The target is an S-protein homolog from Brassica.

Target sequence: MEFRIRLTTTVTWCLLIASACVLTTTSAARFEVRNEITKHQGRNRSLTVTCWSTTNKLGNQNLKPGESRSWSFKPVYIKIPFLYTYFQCTFFTSFGSPNGQTATVFAGERKFSWQCDNPDEEECIWVVKREGLYLRKISRDHKGERLYEDELRLSWIGGTNYYPVK

Starting minibinder sequence: MIDDEDLDEDIKEILRKVLKQLEEAYKKGEPPPVNVMFAKEEENENGEEEIVYLSLASPEPLTLSQIKETIEYLKKLLSQ

Predicted complex (target, then binder):
Amino acid sequence: MEFRIRLTTTVTWCLLIASACVLTTTSAARFEVRNEITKHQGRNRSLTVTCWSTTNKLGNQNLKPGESRSWSFKPVYIKIPFLYTYFQCTFFTSFGSPNGQTATVFAGERKFSWQCDNPDEEECIWVVKREGLYLRKISRDHKGERLYEDELRLSWIGGTNYYPVK
Amino acid sequence: MIDDEDLDEDIKEILRKVLKQLEEAYKKGEPPPVNVMFAKEEENENGEEEIVYLSLASPEPLTLSQIKETIEYLKKLLSQ
Repeated sequence: MEFRIRLTTTVTWCLLIASACVLTTTSAARFEVRNEITKHQGRNRSLTVTCWSTTNKLGNQNLKPGESRSWSFKPVYIKIPFLYTYFQCTFFTSFGSPNGQTATVFAGERKFSWQCDNPDEEECIWVVKREGLYLRKISRDHKGERLYEDELRLSWIGGTNYYPVK
Repeated sequence: MIDDEDLDEDIKEILRKVLKQLEEAYKKGEPPPVNVMFAKEEENENGEEEIVYLSLASPEPLTLSQIKETIEYLKKLLSQ
């Protein structure tokens, strides 16, 4: 297998090299963006999101209400000083700035990866609502069933830190 | 990591590219925009092809001292 800056369609060659190359799903880390904007006075509920790592773009996504998109990656677990895996996204909604609003959606820095609060998976789930961008935290109740708690991380209301308490 | 082994050549290759970028930036005396990303197409748990990214970056520009420290670390790591 040859390592390149950009690989696009070479996965099938693993299957051609024979059965010794067993295809296993290796769980990579992920971040996900979900559009959960609810109906409000006929306002446009579409989301456009663009994600990247510094200058390397991951592409533009248009998400209808109820749709989601995820990106898979392998964080580097070797502790390299001052360098880590991170991704940012800019969100365009009818409820926010027309120039979009940007947030960090994953950082391999210890503080940030703990904030995703999903110990069973290396997955950060970001939920777009009318009020802003939320981090979906996953926990378990006393019966072991999953609970979701959405925490507001970026309000669409620009220019102030003021927004209604919900 | 692409797999669980420390000797994964794919990881070593990205680290060599990072080292080269840092060395060039250090010689110029300019903070580098450290930004190395690779993409690889792999099959996910649903049998669908999926792009898996491998990225190393600094969200903020590094100082020359931080660049030198990182260069020394990477040289030691890659000499093994």

All structures and mutational effects described here are inferred from computational predictions rather than measured.

## Mutant 1: F38E and P59W

Together, F38E and P59W appear to compromise predicted binding severely. The binder's Phe38 lies against target Phe3 and Arg4, and its loop residue Pro59 against target Tyr84 and Tyr86. The mutant has no reliable pose, so neither the new charge nor the added bulk can be singled out, and both mutations are discarded.

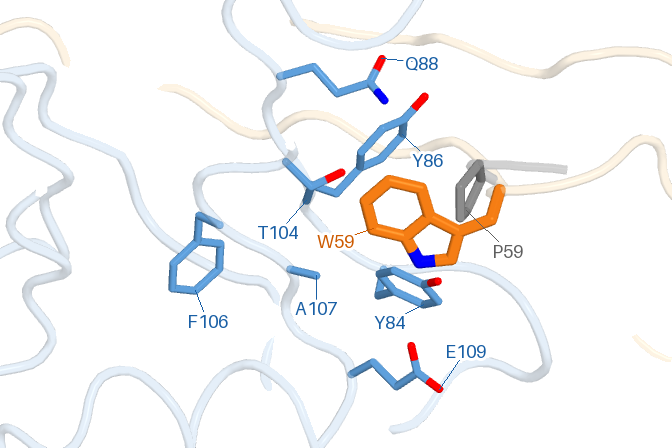
P59W overlaid on the earlier pose near target Tyr84 and Tyr86, with the old side chain gray, the new one orange and target residues blue. In every panel, a dashed line is a polar contact in that particular model; only those that persist from model to model count as bonds in the text.

## Mutant 2: E50K and Q66L

When introduced into the starting binder, E50K and Q66L greatly impair modelled binding and are dropped. Binder Glu50 hydrogen-bonds to target Ser72, while Gln66, in the second helix, rests on target Phe82. Lysine cannot accept a hydrogen bond as glutamate does, a possible cause, although the mutant's placement is too uncertain to tell.

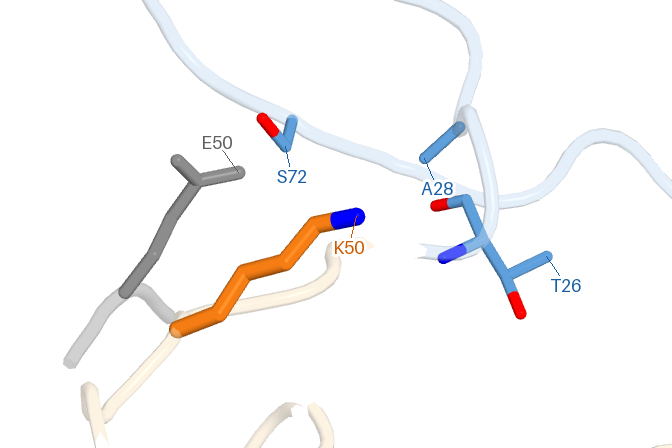
E50K overlaid on the earlier pose near target Ser72.

## Mutant 3: D10K and L56I

With D10K and L56I, predicted affinity falls, and neither is kept. Binder position 10 has no stable contact in either form. In the second strand, Leu56 touches target Val76, Leu83 and Tyr84, but isoleucine loses Tyr84 as the binder shifts and its Glu60 meets target Lys166. Branching nearer the backbone may suit this hydrophobic patch less well.

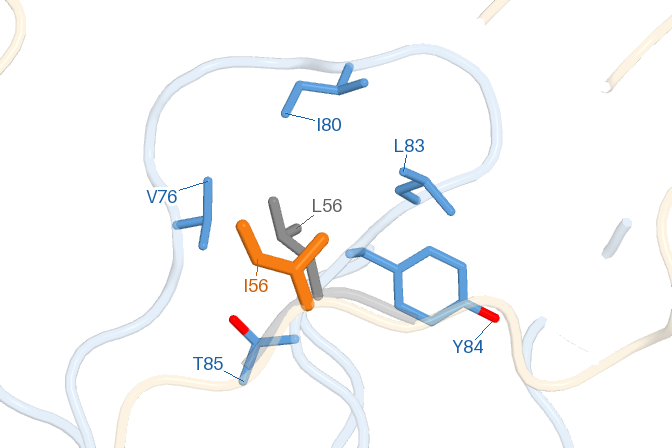
L56I among target Val76, Leu83 and Tyr84.

## Mutant 4: F38I and E43G

The mutant carrying F38I and E43G has far lower predicted affinity and is set aside, with no dependable pose. Isoleucine removes the ring that meets target Phe3 and Arg4. Binder Glu43 has no lasting contact, but glycine could loosen the first strand, so either mutation may be responsible.

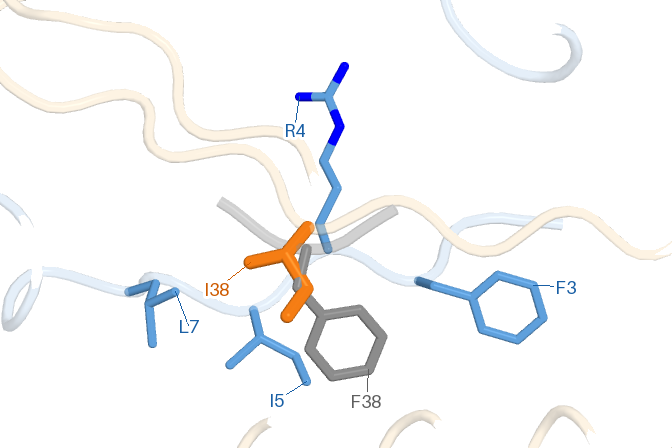
F38I beside target Phe3 and Arg4.

## Mutant 5: I14V and M37I

The model estimates that I14V and M37I leave binding about the same, so the starting design stays. Binder position 14 makes no persistent contact either way. Met37, in the first strand, reaches target Asn56 and Leu58, whereas the shorter isoleucine keeps only Asn56 in a shifted pose, suggesting that this Leu58 contact is dispensable.

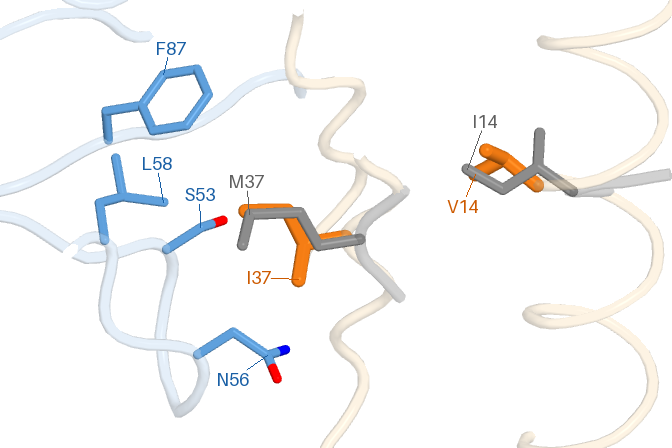
M37I and I14V, with the old binder overlaid on the new pose, and target Asn56 and Leu58.

## Mutant 6: M37R and T70V

M37R and T70V appear to weaken predicted binding sharply and are rejected. Arginine puts a charge where methionine touches target Leu58. Valine lacks the hydroxyl with which binder Thr70, lying against target Leu83, bonds to the backbone of target Pro81. Either could be costly, but no trustworthy pose emerges.

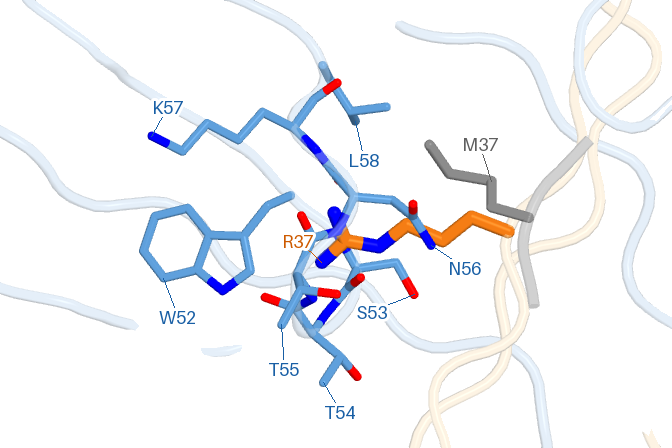
M37R overlaid on the earlier pose near target Asn56 and Leu58.

## Mutant 7: K17Q and E45K

Introducing K17Q and E45K has little effect on modelled binding, and neither is retained. Binder position 17 has no regular partner before or after, and loop residue Glu45 only grazes target Arg30. Lysine loses that marginal contact, which probably contributes little.

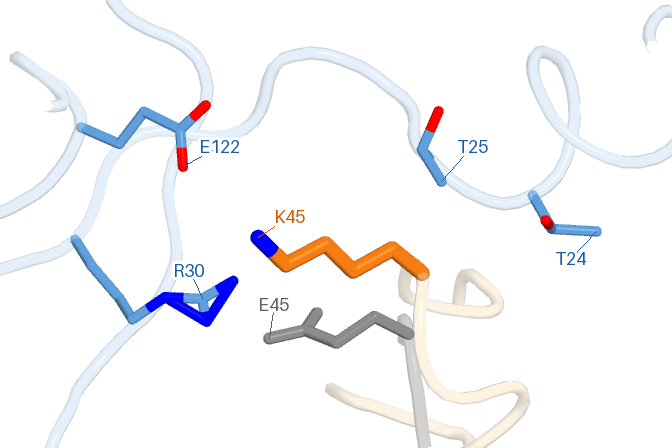
E45K near target Arg30.

## Mutant 8: F38K and E69Q

With F38K and E69Q, predicted affinity drops steeply, and both are abandoned. The binder loses its ring beside target Phe3 and Arg4, and the charge on Glu69, which contacts target Phe82. Its placement is again uncertain. Every replacement of Phe38 so far fares badly, suggesting that the ring matters, though each comes with a second mutation.

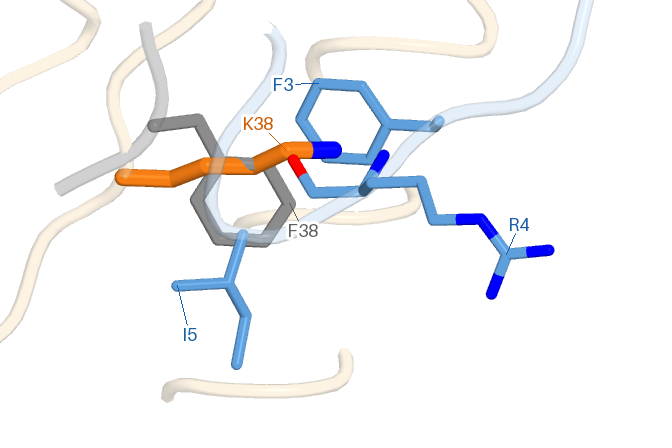
F38K overlaid on the earlier pose near target Phe3 and Arg4.

## Mutant 9: E42V and P59L

The E42V and P59L mutant has lower predicted affinity, lacks a convincing pose and is not kept. Binder Glu42 only brushes target Lys74. As with tryptophan, replacing Pro59 may sacrifice a compact, rigid fit against target Tyr84 and Tyr86.

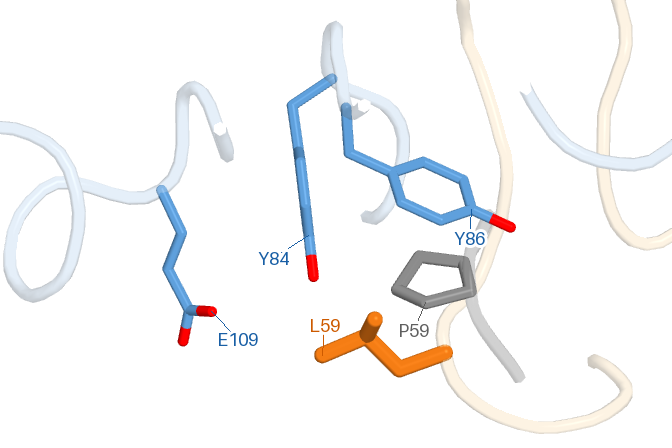
P59L overlaid on the earlier pose near target Tyr84 and Tyr86.

## Mutant 10: P32L and E45S

The model estimates that P32L and E45S boost binding, making this the best design so far. Both lie in binder loops. Position 32 has no consistent contact either way, and position 45 trades a glancing touch on target Arg30 for one on Val22. These contacts do not explain the gain.

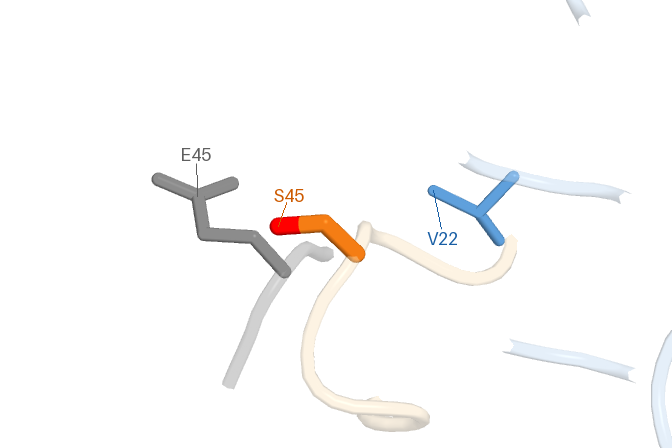
E45S near target Val22, with the old binder overlaid on the new pose.

## Mutant 11: V18M and V52T

V18M and V52T appear to compromise predicted binding heavily and are discarded. Binder Met18 engages target Leu83 more fully than valine does. However, Val52 sits against target Ala28, Ser72 and Phe73, while threonine only skims Lys74 and Val76. The binder shifts, gaining contacts around target Trp52 but losing its Asp8 salt bridge to target Lys74 and its Asn35 hydrogen bond to target Thr55. A hydroxyl may be unwelcome at this nonpolar strand position.

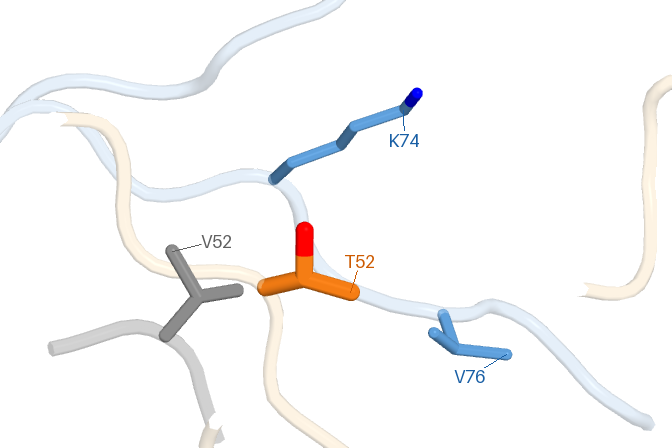
V52T near target Lys74 and Val76, with the old binder overlaid on the new pose.

## Mutant 12: I2M and E50N

When introduced into the best design so far, I2M and E50N strongly impair modelled binding, leave no credible pose and are dropped. Binder Ile2 has no steady partner, so suspicion falls on Glu50. Like lysine, the shorter, neutral asparagine may fail to reproduce its hydrogen bond to target Ser72.

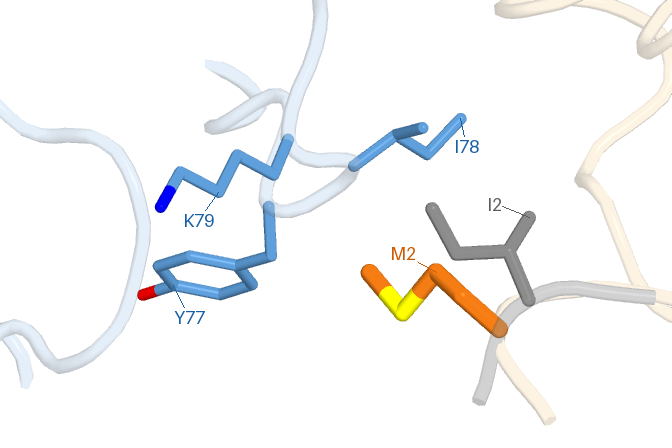
I2M overlaid on the earlier pose near target Tyr77, Ile78 and Lys79.

## Mutant 13: P33L and Y73F

With P33L and Y73F, predicted affinity rises, and both are carried forward. Binder Leu33 reaches target Thr54, where proline had no stable contact. In the second helix, Phe73 gives up tyrosine's hydrogen bond to the target's Lys79 backbone, keeps Ile80 and Pro81, and adds Ile78. Added nonpolar contact at either site may outweigh that loss and the separation of binder Leu56 from target Leu83.

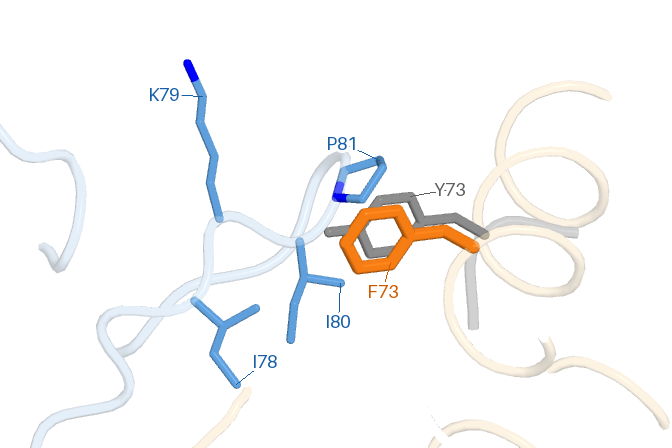
Y73F beside target Ile78, Lys79, Ile80 and Pro81.

## Mutant 14: Y53L and L74E

The Y53L and L74E mutant has far lower predicted affinity and is rejected. Binder Tyr53 touches target Leu58 and Phe73 and pairs through its backbone with target Ser72 and Lys74. Leucine pairs with Lys74 and Val76 instead, suggesting that the strand slips. Binder Glu74 scarcely reaches target Ile80, a nonpolar partner better suited to leucine. Despite new contacts elsewhere, the salt bridges from binder Asp8 and Asp10 to target Lys74 disappear.

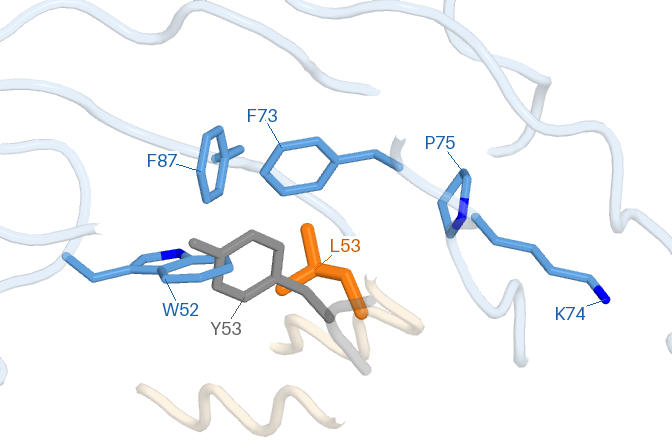
Y53L near target Trp52, Phe73 and Lys74, with the old binder overlaid on the new pose.

## Mutant 15: V18I and N35S

The model estimates that V18I and N35S strengthen binding, and both are kept. In the first helix, Ile18 turns a faint touch on target Leu83 into full contact. Binder Ser35 preserves asparagine's hydrogen bonds to target Thr55 and Asn56 and adds bonds to the backbone of Ser53 and Thr55. Its smaller size may allow a closer approach, as binder Ser58 now bonds to target Thr54, but the credit cannot be divided between the mutations.

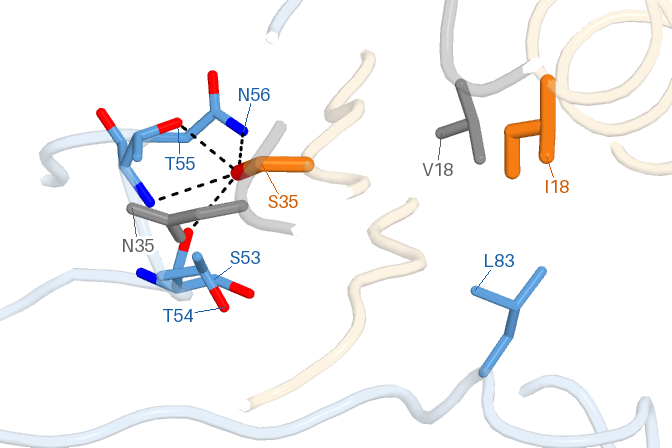
N35S and V18I with target Ser53, Thr54, Thr55, Asn56 and Leu83.

## What the predictions favor

The best design overall carries V18I, P32L, P33L, N35S, E45S and Y73F. It has a confidently modelled interface and far stronger predicted binding than the start.

Final sequence: MIDDEDLDEDIKEILRKILKQLEEAYKKGEPLLVSVMFAKEEENSNGEEEIVYLSLASPEPLTLSQIKETIEFLKKLLSQ

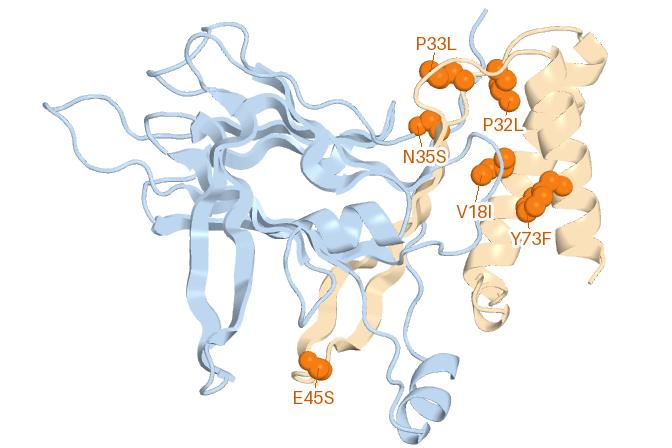
The final complex, with the target pale blue, the binder pale orange and the mutated side chains as orange spheres.

The predictions favor a central binder strand paired with target Ser72, Lys74 and Tyr84, with nonpolar Val52, aromatic Tyr53 and Leu56 alongside Glu50 as a hydrogen-bond acceptor. The target's hydrophobic loop from Ile80 to Leu83 suits nonpolar partners such as binder Leu15, Ile18, Leu62 and Phe73, while its Tyr84 and Tyr86 suit a compact proline at binder position 59.

Near target Ser53 to Asn56, the model favors a small hydrogen-bonding side chain at binder position 35, with leucine at 33. Acidic residues at binder positions 8 and 10 complement target Lys74.

Although every mutation is tested in a pair, the predictions argue against new charges at binder positions 37 and 74, polarity at 52, and replacing Glu50, Tyr53, Leu56, Pro59 or Thr70. Phe38 also seems best retained, even though it is not among the final interface contacts.